Client: The target is the SRA1/Sec31 domain-containing protein from Allomyces macrogynus: MTIPGWNDPNAAIFHAHLDDTADAAQDQVHARLAAVVDKVKAAPPAGLNTRIIADSEKRLQDVLQRLHTHALPTPLAAQIALVLDAYEAQNADETARQLQTLSTSFVDESRWIVGLRRLLAA

The starting nanobody, numbered sequentially, is: QVQLQESGGGLVQAGGSLRLSCAASERTSSLKVVGWFRQGPGKEREFAAAISLTGGTTYYADSVKGRFTISRDNDKNTVYLQMNSLKPDDTAVYYCAADQVYVGAMVYSRDLYFYWGQGTQVTVSS

Predicted starting complex, target first:
């Protein structure tokens, strides 16, 4: 009596897997973006003071909330992931390129993108 | 930290001219955009002009276009607003604003700018 899905939660999840994968991707981006904010607050780079870090964090609350509620468009979450991939790899040139693409591709998101660019440009 | 200081305000007759200056104290290589905003009596602070410090692109509100010119002096960390053909409606406190990020679509919005000066009064008498 080993029908898939009956005693195997993987099969029961299968039909929701595509939506859950997009949600899981946004949960991962949320966690990674929040970690950047924490890292910058703990060790502020040259050129950033506590006031501009706090302002930038406040701007980022919009995108963080939307990631947390899975309300971000998939292409936007994917572009944020590309920025974070480059940043975490310590590739400054690629980080700058991906931030520029983020800004030009999503002009309606500019307020929180300004916050992100300030934090990562250091 | 960046501090912005405006100067050049004053009293002038209609048709006259003034030149405002915005001097940045430090880290001008980190600044990418400077804007001028103004607030008239009983009005909200509104955009007047901006300049990109990376490419030199200039922006003007329709109400000042052709009369105001924004420019910069890279050697002196200073941005200027030349105001010609002044009208009584130009009477306002003029604020310099700046940010480390330049986004052309946002230059008109106060939300782009983190750094602000204290303002300088311009009064245009009829």
């Amino acid at each position: 009596m080993t029908i898939p899905g009956w005693n195997d939660p993987n099969a029961a999840i299968f039909h929701a897997h595509l939506d859950d994968t997009a949600d899981a991707a946004q949960d991962q981006v949320h966690a990674r973006l929040a970690a950047v904010v924490d890292k910058v607050k703990a060790a502020p780079p040259a050129g950033l003071n506590t006031r501009i870090i706090a302002d930038s964090e406040k701007r980022l609350q919009d995108v963080l909330q939307r990631l947390h509620t899975h309300a971000l468009p998939t292409p936007l979450a994917a572009q944020i992931a590309l920025v974070l991939d480059a940043y975490e790899a310590q590739n400054a040139d690629e980080t700058a390129r991906q931030l520029q693409t983020l800004s030009t591709s999503f002009v309606d998101e500019s307020r929180w993108i300004v916050g992100l660019r300030r934090l990562l440009a250091a | 930290q960046v501090q912005l200081q405006e100067s050049g305000g004053g009293l002038v007759q209609a048709g006259g001219s003034l030149r405002l200056s915005c001097a940045a104290s430090e880290r001008t290589s980190s600044l990418k955009v400077v804007g001028w905003f103004r607030q008239g009596p009983g009005k909200e602070r509104e955009f007047a002009a901006a300049i990109s410090l990376t490419g030199g692109t200039t922006y003007y509100a329709d109400s000042v276009k052709g009369r105001f010119t924004i420019s910069r002096d890279n050697d002196k960390n200073t941005v200027y607003l030349q105001m010609n053909s002044l009208k009584p409606d130009d009477t306002a406190v003029y604020y310099c604003a700046a940010d480390q990020v330049y986004v052309g679509a946002m230059v008109y919005s106060r939300d782009l700018y983190f750094y602000w000066g204290q303002g300088t009064q311009v009064t245009v008498s009829s």

Consultant: All structures and binding changes here are computed predictions, not measurements.

Client: If the nanobody acquires V101T/D111T, which direction does binding move?

Consultant: Sharply downward, most likely. In the binder's CDR3 loop, Val101 rests against target Arg117 and Arg118, while Asp111 forms a salt bridge with target Arg111 and a backbone hydrogen bond to Arg59. With the threonines, no reliable pose emerges. Lost charge or lost nonpolar surface could be responsible. The start remains the working design.

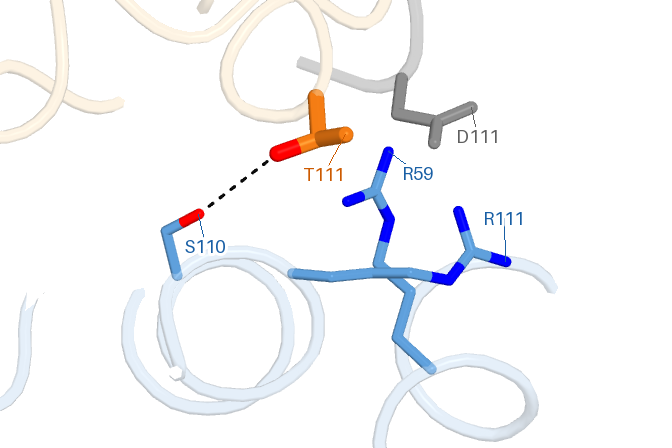
D111T is shown with the old side chain gray, the new one orange, and target Arg59, Ser110 and Arg111 blue. These views use one predicted model apiece and draw its polar contacts as dashes; some don't hold up in repeat predictions, and the text doesn't count them.

Client: Is R27K/Y102F worse at binding than the working design?

Consultant: No, it is predicted to be better, and both replacements are kept. In CDR1, Arg27 grazes target Gly47, whereas lysine makes no lasting contact. In CDR3, Tyr102 has no steady partner, but phenylalanine, lacking the hydroxyl, brushes target Arg117. These faint contacts hardly explain the gain.

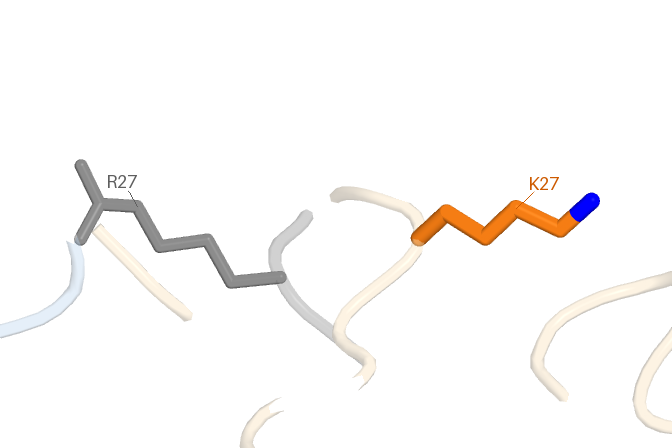
R27K is shown with the old binder overlaid on the new pose and no target residue near enough to draw.

Client: Is binding enhanced by M106N/V107P?

Consultant: No, predicted binding is diminished. Binder Met106 lies against target Ser110 and Arg111; the shorter, polar asparagine only skims target Val107 and Ser110. The binder's own position 107 makes no steady contact either way, though proline could constrain the loop. A new hydrogen bond from binder Gln100 to the target's Gly47 backbone apparently cannot compensate.

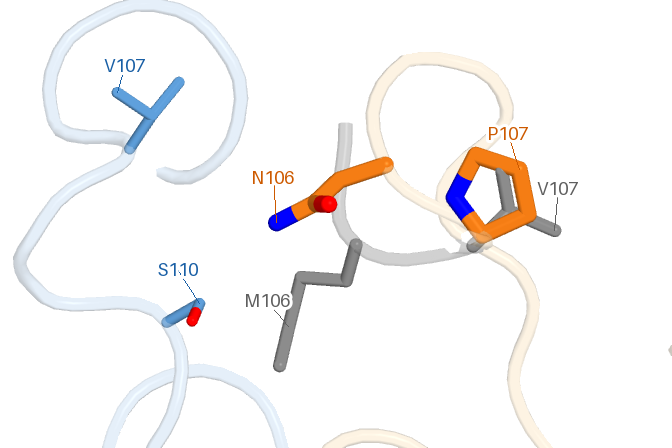
M106N/V107P is shown near target Val107 and Ser110, with the old binder overlaid.

Client: Suppose the working design acquires D99F/F114W. Where does binding go?

Consultant: Far downward, most likely. Binder Asp99 pairs with target Arg118, and binder Phe114 sits against helical target residues Arg51, Ile52 and Asp55. The variant, which removes the charge and enlarges both side chains, cannot be placed confidently.

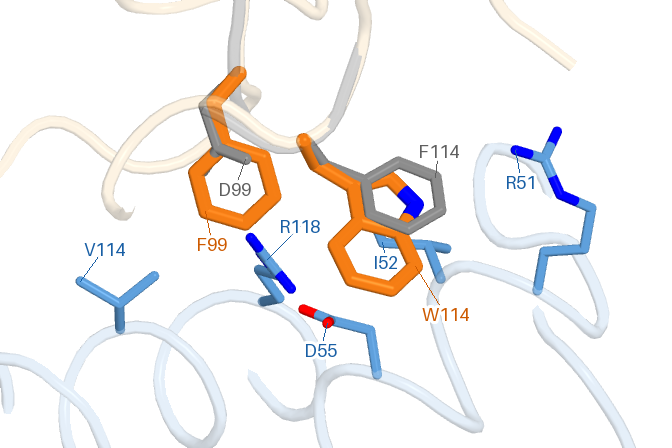
D99F/F114W is laid onto the earlier pose beside target Arg51, Ile52, Asp55 and Arg118.

Client: Does F114I/Y115W bind worse than the working design?

Consultant: Yes, much worse in the prediction. Binder Phe114 and Tyr115 both lean on target Ile52, and no dependable pose survives their replacement. That patch may be sensitive to shape, but this trial cannot separate the two changes.

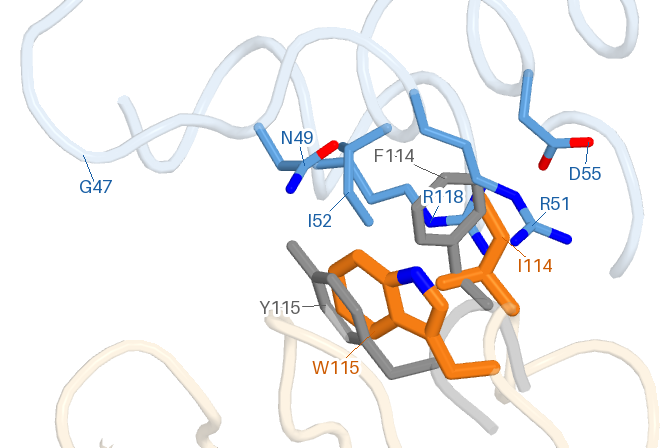
F114I/Y115W is shown near target Asn49, Arg51, Ile52 and Asp55.

Client: Does D99G/F114D enhance binding?

Consultant: No, modelled binding is greatly diminished, with no settled pose. Glycine cannot form the salt bridge to target Arg118, and aspartate would put a negative charge near target Asp55, where the ring used to lie. Either could hurt.

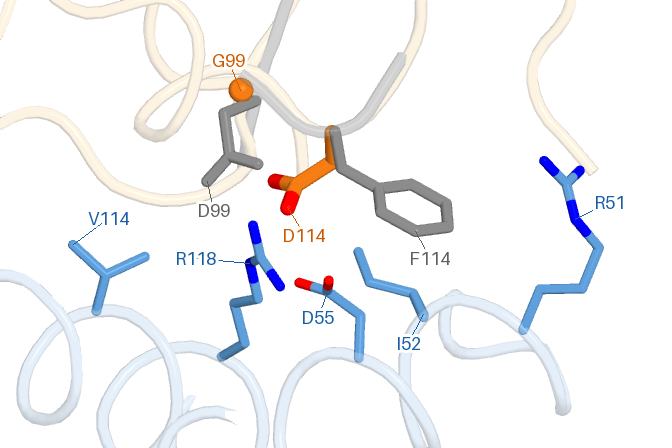
D99G/F114D is laid onto the earlier pose beside target Arg51, Ile52, Asp55 and Arg118.

Client: Which way would D111E/L112N move binding?

Consultant: Steeply downward, most likely, leaving no trustworthy pose. In the working design, Asp111 bridges to target Arg59 and Arg111, and Leu112 touches target Val114. Glutamate keeps the charge but may reach too far, while asparagine offers a polar group to a nonpolar partner.

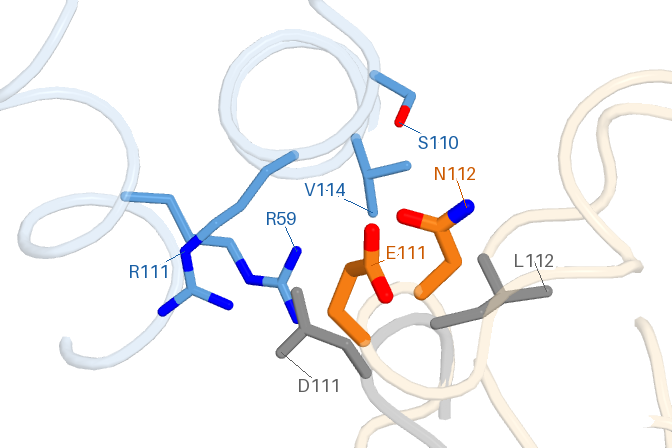
D111E/L112N is shown with target Arg59, Ser110, Arg111 and Val114.

Client: Is D99N alone worse than the working design?

Consultant: Yes, it is predicted to bind far worse. Asparagine is about the size of aspartate but neutral, so it cannot keep the salt bridge to target Arg118, and the pose becomes uncertain. This suggests that the charge itself matters.

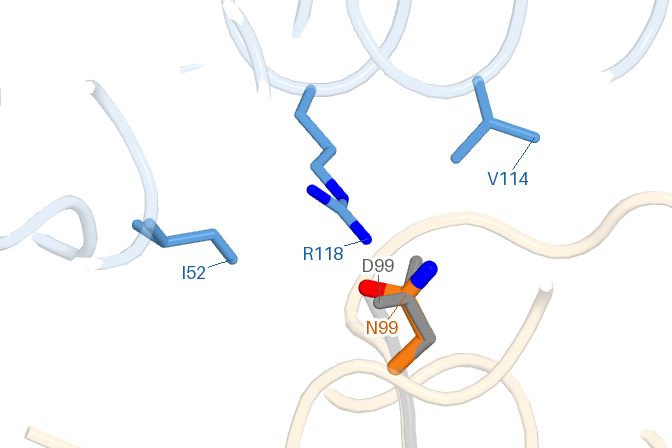
D99N is laid onto the earlier pose beside target Ile52, Val114 and Arg118.

Client: Is binding enhanced by F114A?

Consultant: No, it is expected to diminish. The nanobody adopts a different pose, with alanine touching target Val114 instead of Arg51, Ile52 and Asp55. A methyl group is probably too small to hold the ring's place.

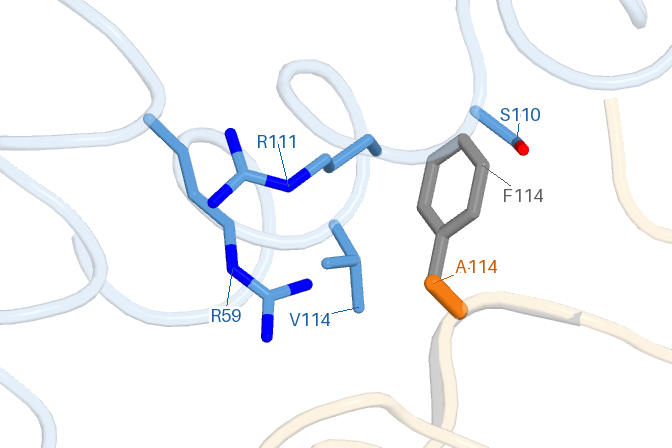
F114A is shown in the new pose near target Arg59, Ser110, Arg111 and Val114.

Client: If the working design takes F114I by itself, where does binding head?

Consultant: Far downward, most likely. No convincing pose remains once the ring against target Arg51, Ile52 and Asp55 is gone. Isoleucine is hydrophobic but branched rather than flat, so hydrophobicity alone seems insufficient.

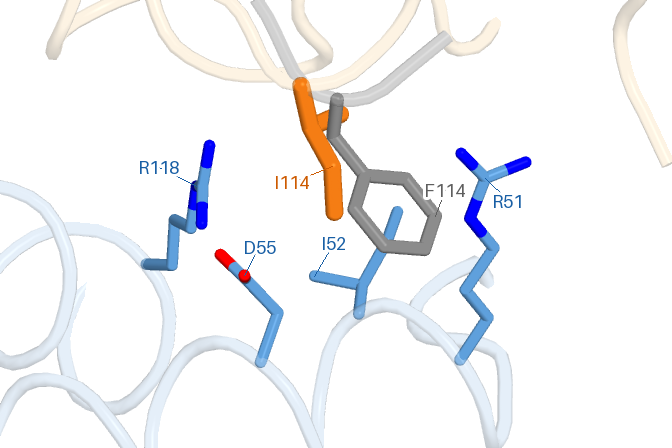
F114I is shown with target Arg51, Ile52, Asp55 and Arg118.

Client: Is V103F a worse binder than the working design?

Consultant: No, it is predicted to be far better, and it is carried forward. Binder Val103 only grazes target Ser110, Val114 and Arg117. Phenylalanine settles against target Leu99, Ser103, Ile113 and Arg117, apparently reaching a partly hydrophobic helical surface that valine cannot.

The pose also shifts. Binder Gln100 now touches target Leu48 and hydrogen-bonds to the loop backbone at Gly47 and Asn49. Meanwhile, binder Val101 and Leu112 leave target Val114, and binder Met106 leaves target Arg111.

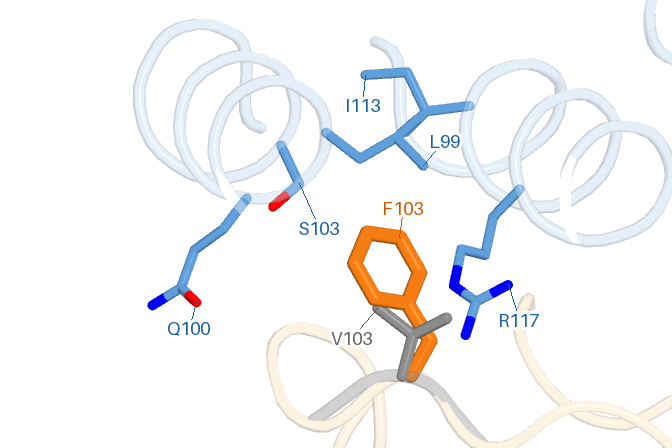
V103F is shown in the new pose among target Leu99, Gln100, Ser103, Ile113 and Arg117.

Client: With Phe103 in the binder, does F114I enhance binding?

Consultant: No, computed binding is greatly diminished. Isoleucine still meets target Arg51, Ile52 and Asp55, but binder Gln100 loses target Gly47 and Leu48, and binder Val101 loses target Ala121. New contacts from binder Met106 to target Ile113 and binder Tyr115 to target Arg51 do not rescue it. The ring may help position the rest of CDR3.

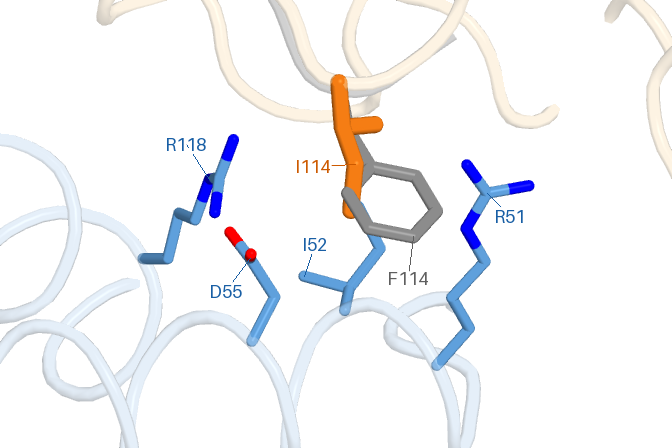
F114I is shown beside target Arg51, Ile52, Asp55 and Arg118.

Client: In which direction would V101Y/F114K take binding?

Consultant: Sharply downward, most likely, with no credible pose. Binder Val101 fits against target Arg117, Arg118 and Ala121, where tyrosine may be too bulky. Lysine trades the Phe114 ring for a positive charge near target Arg51. Their separate effects are unknown.

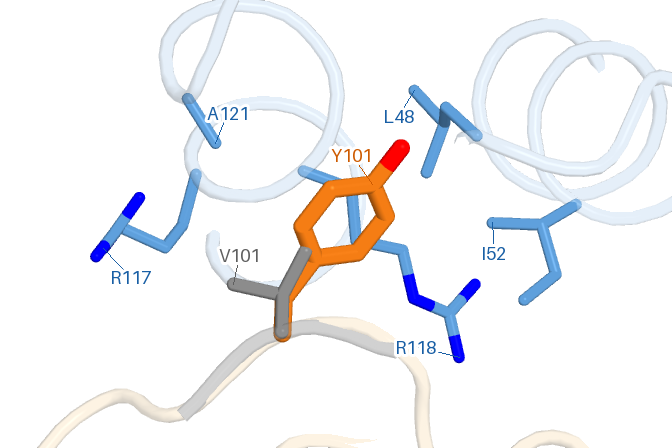
V101Y is laid onto the earlier pose near target Arg117, Arg118 and Ala121.

Client: Does F103P/M106N bind worse than the working design?

Consultant: Yes, far worse by prediction. Proline loses all the packing of binder Phe103. Asparagine exchanges methionine's contacts with target Ser103, Ser110 and Val114 for hydrogen bonds to target Ser110 and the Val107 backbone. Binder Leu112 regains target Val114 but loses its backbone bond to Arg118, and binder Val101 leaves target Ala121. The new polar bonds seem a poor substitute for packing.

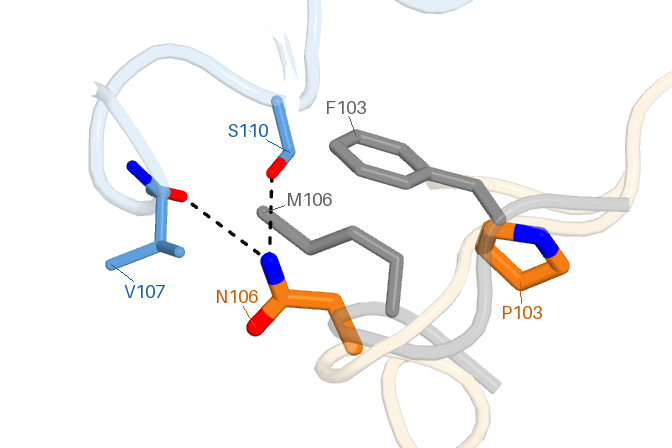
F103P/M106N is shown in the new pose with target Val107 and Ser110.

Client: Is binding enhanced by S30D/D99E?

Consultant: Yes, predicted binding is enhanced, and both replacements join the working design. In CDR1, Ser30 has no steady partner, while aspartate rests on target Gly47. Binder Glu99 keeps the salt bridge to target Arg118 with a longer side chain, and binder Tyr115 gains a hydrogen bond to target Asn49. Neither replacement can be credited alone.

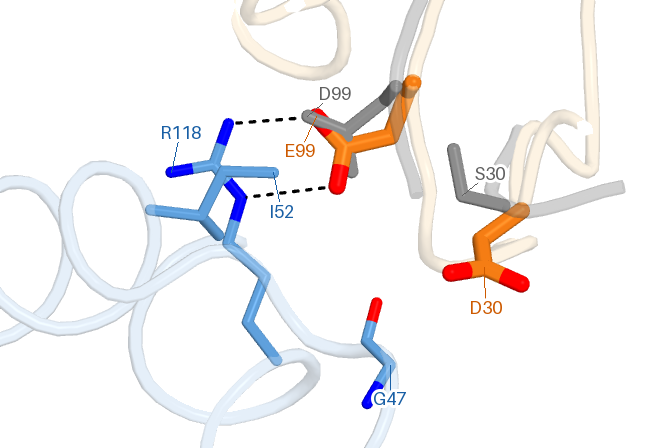
S30D/D99E is shown with target Gly47, Ile52 and Arg118.

Client: If the working design acquires F102E, which way does binding move?

Consultant: Far downward, most likely. The backbone of binder Phe102 hydrogen-bonds to target Arg117, whereas glutamate scarcely touches that residue despite its opposite charge. Binder Gln100 loses target Leu48 and Asn49, and binder Leu112 displaces Met106 as a partner of target Val114. An aromatic side chain here may support the loop's shape.

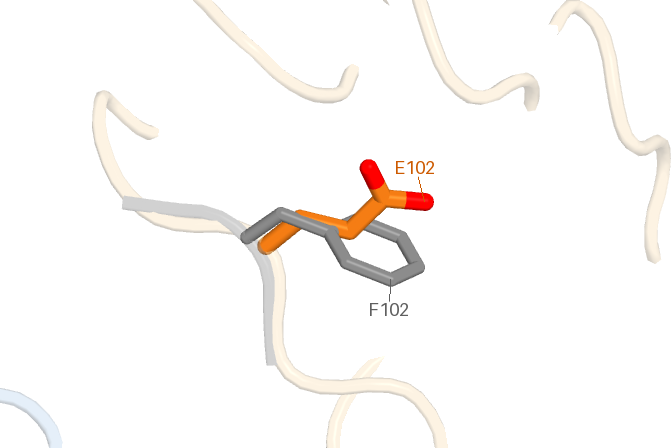
F102E is shown in the new pose, with no target residue near enough to draw.

Client: Which design is best overall?

Consultant: The one carrying R27K/S30D/D99E/Y102F/V103F, which has a confidently modelled interface and is predicted to bind far better than the start: QVQLQESGGGLVQAGGSLRLSCAASEKTSDLKVVGWFRQGPGKEREFAAAISLTGGTTYYADSVKGRFTISRDNDKNTVYLQMNSLKPDDTAVYYCAAEQVFFGAMVYSRDLYFYWGQGTQVTVSS

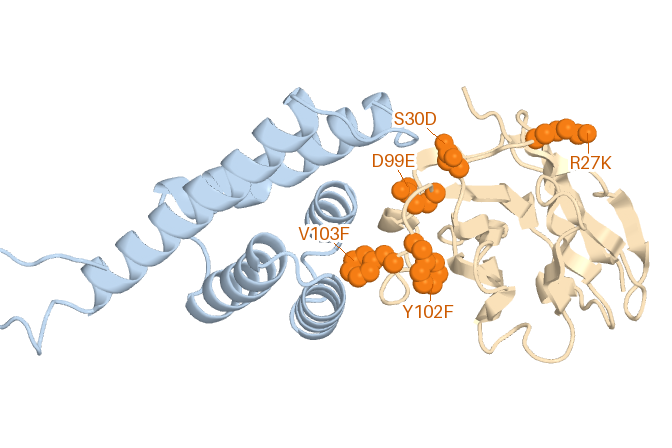
The final complex shows the target pale blue, the binder pale orange and the changed side chains as orange spheres.

Client: What does this target want from a binder?

Consultant: The predictions favor a CDR3 that combines acidic and aromatic side chains against arginine-rich helices. The clearest preferences are an acid at binder position 99 for target Arg118, phenylalanine at 103 for the patch around target Leu99 and Ile113, and phenylalanine at 114 for target Arg51, Ile52 and Asp55. Binder position 102 also does much better with phenylalanine than glutamate.

Binder Val101, Met106, Asp111, Leu112 and Tyr115 look worth keeping, although that evidence comes from paired replacements. Binder Gln100 supplies hydrogen bonds to the target's loop, but no trial replaces it.

The predictions argue against neutralizing position 99, giving up the rings at 103 and 114, or adding an acid simply because a target arginine is nearby.